# Mutations in a minibinder against a SiaC family protein

The target was a SiaC family regulatory phosphoprotein domain-containing protein from Cytophagales.

Target sequence: MKSIFIKQTNKSPEVNFNYDTGELKITGNSLVQNSYEFYTPLLEWIDDYVRAPKAKNTKVYIKVVYFTTDASGFFIKILKRLEQLAMANHLVIIKWYYEEGDVDMRETISMFKSLVPQLNLEPIVVKEVF

Starting binder sequence: SEYFPFMFLKALLALEGVDMFEGSLSEVTDEEFDEVLEKYPDLIVKFVKVKGIKDVSSFLPPEEELSSEEDKEKYEKLKKKLEEFLKKYEEKNN

Co-folded model of the target and the binder:
């Protein structure tokens, strides 16, 4: 199974899903017009990864200051797949970084956490995400 | 924020395989909407109480952005479903 790397643009995050290490990273803002087109290949990769992960542990790092409401459905679908992996005795740790004072992102992470209660989703407050 | 309930509903629909892109209400059937209300009643009610939501229209796209009569009719139907759902839940727990 191949790793995915997508270079960051003004409208889309960098994506680095490493199959060998189990380190999955999304960095940057999601302003893409077609969230379905951008995120569907990533969701398919996650489906394949959770069926047969190579790494013993999965570590996810999310550094996003803004994403569209259309992208929110995609993020929750990924988190739900990772929750299934965590329930199968695989260590999954997700660190979602947000800026101090970003009430909207803090509450968004809290909402996602309520939808994936078996997942270790850790909100990490920082002064600056980027 | 006022968009937060809308984002929450879109996330629940997405979990049920329904993608309401750009607020298109015609992409959601009555049965799909009912299924969300039936599967996630406690989460929806908790969200309403914690956020102090008084007008369920905040879960739906802004009415002024609806472009067709079909979407306007769907909007009113879904709004009624949300109102009835919350009233029924309140009565059951009182």
């Amino acid at each position: 199974m191949k790793s995915i790397f997508i270079k960051q643009t003004n409208k889309s995050p960098e994506v680095n899903f490493n199959y060998d290490t189990g380190e999955l990273k999304i960095t940057g803002n999601s302003l893409v017009q077609n969230s379905y087109e951008f995120y569907t290949p990533l969701l398919e990769w996650i489906d394949d990864y959770v069926r047969a992960p190579k790494a013993k542990n999965t570590k996810v790092y999310i550094k996003v200051v803004y994403f569209t409401t259309d992208a929110s459905g995609f993020f929750i679908k990924i988190l739900k797949r990772l929750e299934q992996l965590a329930m199968a005795n695989h260590l999954v740790i997700i660190k979602w970084y947000y800026e101090e004072g970003d009430v909207d992102m803090r509450e968004t992470i809290s909402m996602f956490k309520s939808l994936v209660p078996q997942l270790n989703l850790e909100p990490i407050v920082v002064k600056e995400v980027f | 924020s006022e968009y937060f309930p809308f984002m929450f509903l879109k996330a629940l629909l997405a979990l049920e395989g329904v993608d309401m892109f750009e607020g298109s209400l015609s992409e959601v059937t009555d049965e799909e909407f009912d299924e969300v209300l039936e599967k996630y009643p406690d989460l929806i009610v908790k969200f309403v109480k914690v956020k102090g939501i008084k007008d369920v229209s905040s879960f739906l796209p802004p009415e002024e952005e609806l472009s067709s009569e079909e979407d306007k009719e769907k909007y009113e139907k879904l709004k009624k479903k949300l109102e009835e759902f919350l009233k029924k839940y309140e009565e059951k727990n009182n």

All structures and effects on binding were computed predictions, not measurements.

## A14->Q

The binder mutation A14->Q was predicted to be severely damaging. A14, in the first helix, had rested against target G73, whereas the mutant could not be placed reliably. Glycine lets a neighbouring helix approach closely, and the longer, polar glutamine probably fitted poorly there.

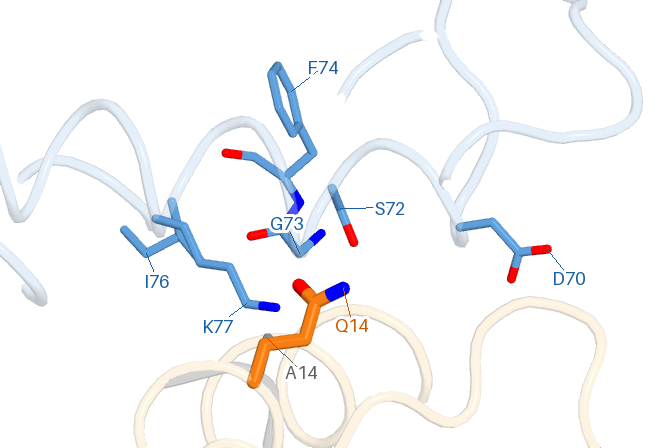
A14->Q overlaid on the earlier pose, with the old side chain gray, the new one orange and target residues, including G73, I76 and K77, blue. The close-ups each come from a single predicted structure, whose polar contacts are dashed; only those that persist from model to model count as bonds in the text.

## A11->I/A14->G/L15->Y

Predicted binding was greatly reduced by A11->I/A14->G/L15->Y. Originally, A11 had grazed target I76 and L115, A14 had met target G73, and L15 had lain against target I76, K80 and L115. No dependable pose remained. Enlarging two side chains while removing a third may have spoiled the fit of this helical face.

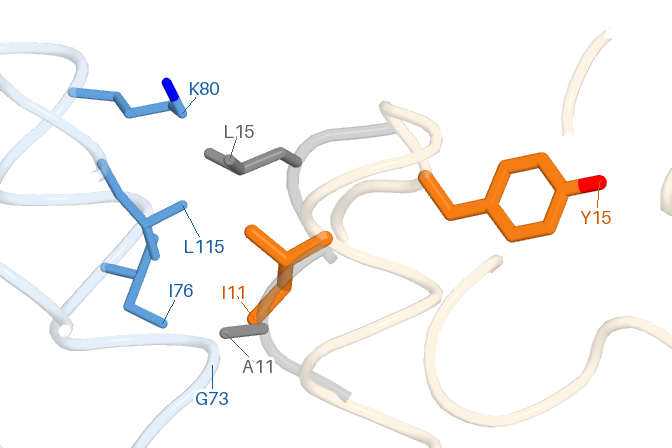
A11->I and L15->Y beside target G73, I76, K80 and L115.

## L78->F

L78->F was predicted to be damaging, leaving the starting design as the running best. L78, in the fourth helix, had made no consistent contact with the target, and the mutant's placement was uncertain. The contacts did not explain the loss.

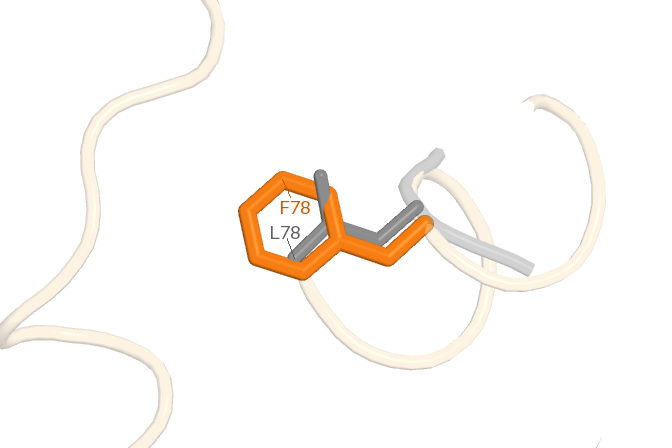
L78->F, with no target residue near enough to be drawn.

## F4->L/A11->S/K51->Y

With F4->L/A11->S/K51->Y, predicted binding was greatly improved, and this design became the running best. L4 kept the contacts of F4 with target E107 and M111, though not T108. S11 settled against target I76, which alanine had only brushed. In the third helix, Y51 replaced a salt bridge to target E107 with packing against the same residue. The binder may have seated more snugly, but the individual contributions could not be separated.

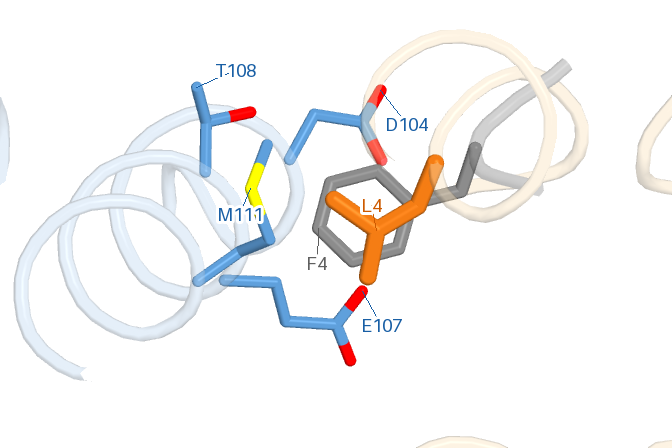
F4->L beside target D104, E107, T108 and M111.

## S11->E

S11->E sharply reduced predicted binding relative to the new running best. Serine had lain against target I76, while glutamate gave no reliable complex. A longer, charged side chain was probably costly to bury beside this hydrophobic residue.

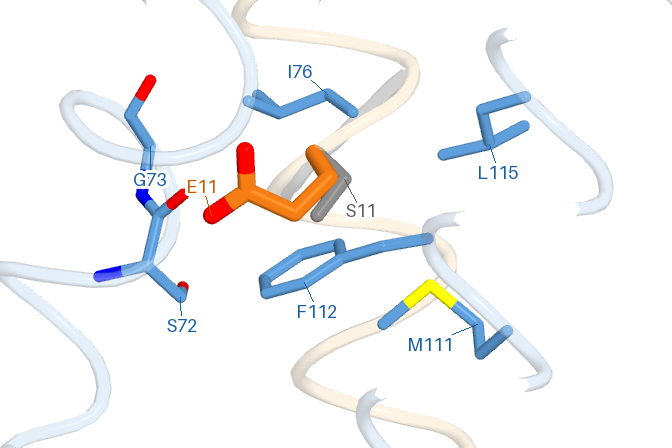
S11->E overlaid on the earlier pose, near target I76, M111, F112 and L115.

## M7->V/A14->M/F21->M

The combination M7->V/A14->M/F21->M was predicted to be highly damaging. M7 had reached target F67, S72, T108 and M111, but the shorter valine met only target T69. M14 added target F74 to alanine's contacts with G73 and K77, while loop residue M21 lost the ring's packing against target Y36, D70 and F74. Hydrogen bonds to target T69 and D70 also disappeared. These losses plausibly outweighed the added contact.

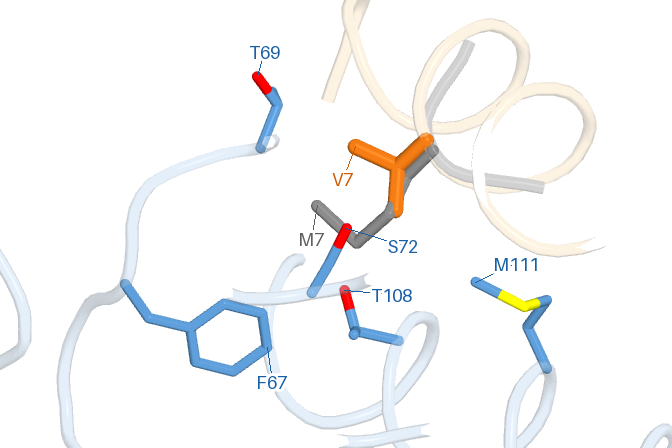
M7->V among target F67, T69, S72, T108 and M111.

## K10->Y/S11->V/F21->E

K10->Y/S11->V/F21->E was predicted to be tolerated, with binding essentially unchanged, and was not carried forward. K10 had hydrogen-bonded to target T69 and formed a salt bridge with target D70; tyrosine leaned against both instead. V11 touched target S72 as well as I76, and E21 lost steady contact, perhaps repelled by target D70. New packing may have offset the lost interactions.

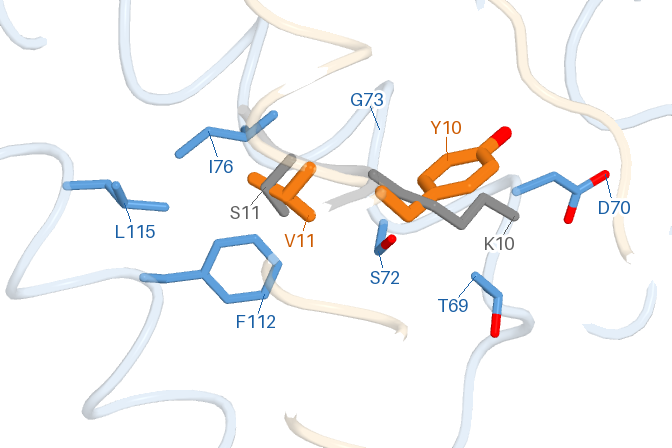
S11->V and K10->Y near target T69, D70, S72 and I76.

## E22->R

Predicted binding fell steeply with E22->R. Loop residue E22 had made a backbone hydrogen bond to target D70 while holding a like charge nearby. Arginine might have been expected to relieve that repulsion, yet no trustworthy pose emerged. Simple charge pairing did not account for the result.

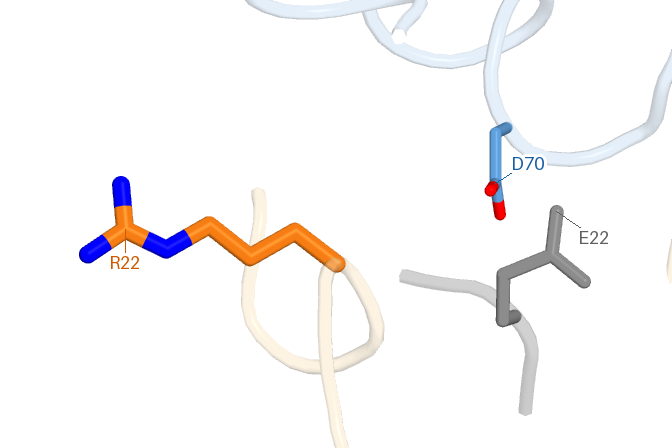
E22->R overlaid on the earlier pose, beside target D70.

## L4->F/G23->D

L4->F/G23->D was predicted to be strongly damaging. L4 had contacted target E107 and M111, loop residue G23 had lacked a steady partner, and the mutant could not be positioned with confidence. The loss on restoring phenylalanine was consistent with a preference for leucine, although aspartate could instead have disturbed the loop.

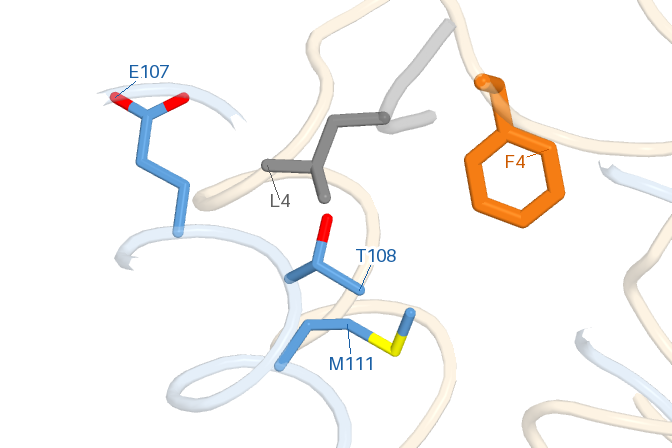
L4->F overlaid on the earlier pose, beside target E107, T108 and M111.

## F8->I/A14->L

A large reduction in predicted binding followed F8->I/A14->L. F8 had rested on target M111, and A14 on target G73 and K77, but the mutant had no well-defined placement. Either the loss of aromatic packing against methionine or crowding at position 14 could have been responsible.

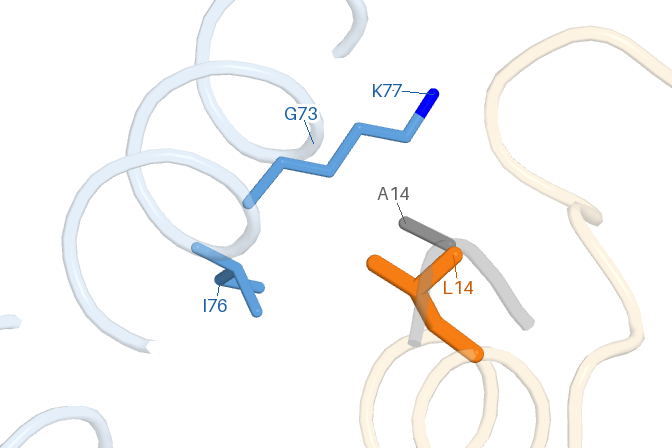
A14->L beside target G73, I76 and K77.

## F21->Y

F21->Y was predicted to be advantageous and was carried into the running best. Phenylalanine had packed against target Y36, D70 and F74, whereas tyrosine only skimmed Y36 and D70. Binder K10 gained packing against target D70 and lost a hydrogen bond to target T69, and the charge of binder E22 no longer lay close to D70. Any benefit may therefore have been indirect, since the ring's own contacts did not explain it.

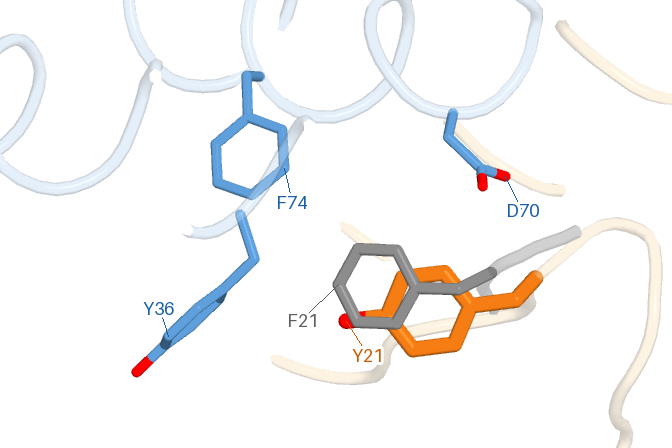
F21->Y near target Y36, D70 and F74.

## S11->I/A14->D/F47->V

Against this running best, S11->I/A14->D/F47->V greatly reduced predicted binding. I11 reached target S72 and F112 in addition to I76, but D14 lost target K77 and scarcely met G73. V47, in the third helix, gave up a marginal contact with target M111. Placing a carboxylate against the target helix was a plausible cost, as was the added bulk at position 11.

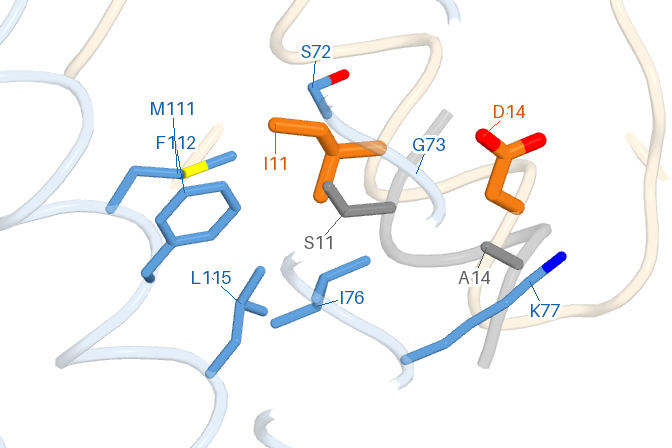
S11->I and A14->D near target S72, G73, I76, K77 and F112.

## F6->Y/A14->I

F6->Y/A14->I was predicted to be very damaging. Y6 lost the contact of F6 with target T69, while I14 retained those of alanine with target G73 and K77. Binder S11 parted from target I76, and binder D19 lost its salt bridge to target K77. This suggested a shift of the helix, which either mutation could have caused.

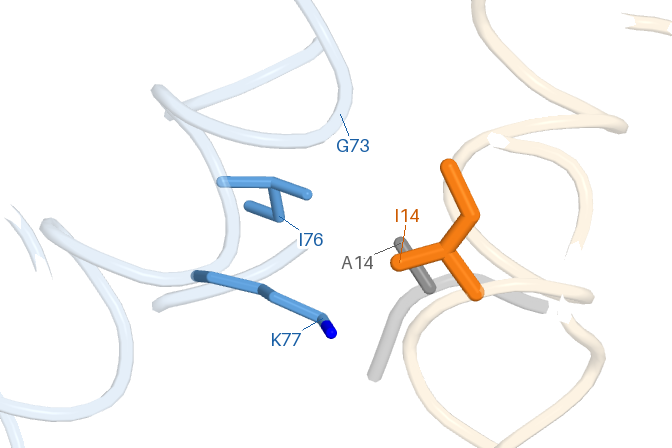
A14->I beside target G73, I76 and K77.

## S11->G/A14->I

Predicted binding was improved by S11->G/A14->I, which became the running best. G11 only grazed target I76 and L115, while I14 took over the packing against target I76 and kept G73 and K77. Binder L12 gained target L115, and binder K10 exchanged its contacts with target T69 and D70, including the salt bridge, for G73. Because I14 had also appeared in the preceding design, its effect seemed to depend on context. Glycine may have made room for it, or Y6 may have caused the earlier loss.

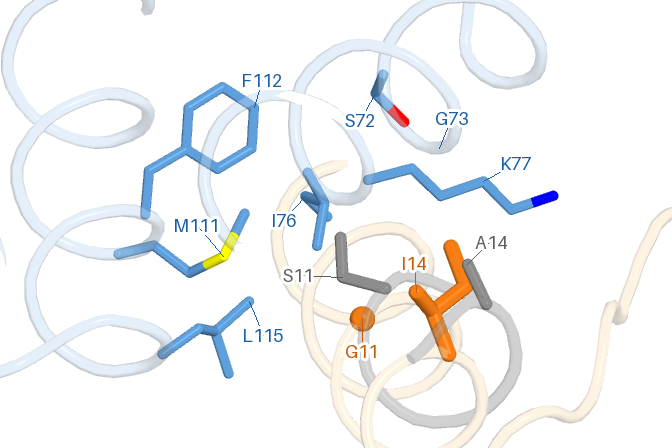
A14->I and S11->G near target G73, I76, K77 and L115.

## F6->Y/K10->Y/G11->V

F6->Y/K10->Y/G11->V was predicted to be severely damaging. Y6 still met target T69, Y10 moved from target G73 to T69 and D70, and V11 pressed against target S72 and I76. Despite gains elsewhere, binder F8 and L12 both lost target L115. Y10 and V11 had been tolerated in a design containing A14, so valine may have competed with I14 for space, although Y6 could also have contributed.

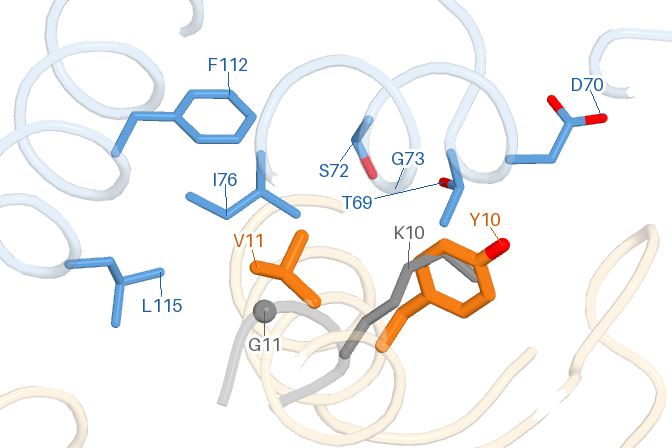
K10->Y and G11->V near target T69, D70, S72, G73 and I76.

## L43->F

L43->F left predicted binding much reduced. L43, in the third helix, had lightly touched target S114 and L115, whereas phenylalanine made no lasting contact. Binder L4 left target T108 and M111 for D104, suggesting that the larger ring had displaced the first helix indirectly.

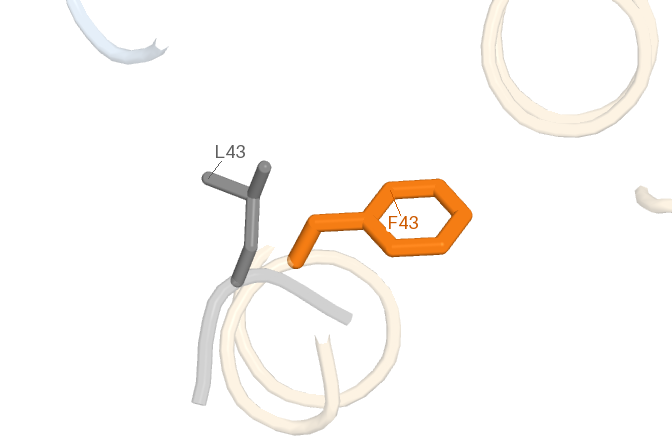
L43->F, with the old binder overlaid on the new pose and no target residue near enough to be drawn.

## F4->L/A11->G/A14->I/F21->Y/K51->Y

The best design overall carried these five mutations. Its interface was modelled with confidence, and its predicted binding was greatly improved over the start.

Final binder sequence: SEYLPFMFLKGLLILEGVDMYEGSLSEVTDEEFDEVLEKYPDLIVKFVKVYGIKDVSSFLPPEEELSSEEDKEKYEKLKKKLEEFLKKYEEKNN

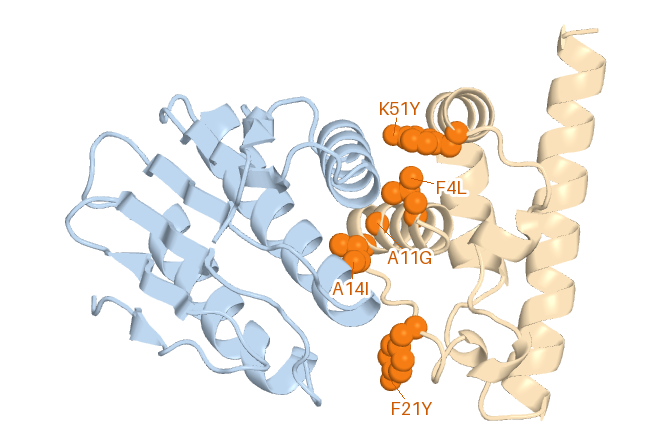
The final complex, with the target pale blue, the binder pale orange and side chains that differ from the start as orange spheres.

The predictions favored a largely hydrophobic first helix as the core of the interface. Binder L4 lay against target E107, T108 and M111, while binder F8, L12 and L15 gathered around target L115. The aromatic Y3 and F6 and the long, flexible M7 covered target T69. At the edges, binder D19 paired with target K77 and binder Y51 packed against target E107. Several of these residues were never varied alone, so their roles were inferred from contacts.

Opposite target G73 and I76, the preferred arrangement was a very small residue at binder position 11 with a nonpolar one at 14: serine with alanine or, better, glycine with isoleucine. In the loop, tyrosine was favored over phenylalanine at 21, and glutamate over arginine at 22. The predictions argued against glutamate at 11, glutamine at 14 and phenylalanine at 43 or 78. Less certainly, because the evidence came from combined mutations, they also disfavored tyrosine at 6, shortening M7, replacing F8 and placing bulky side chains at both 11 and 14.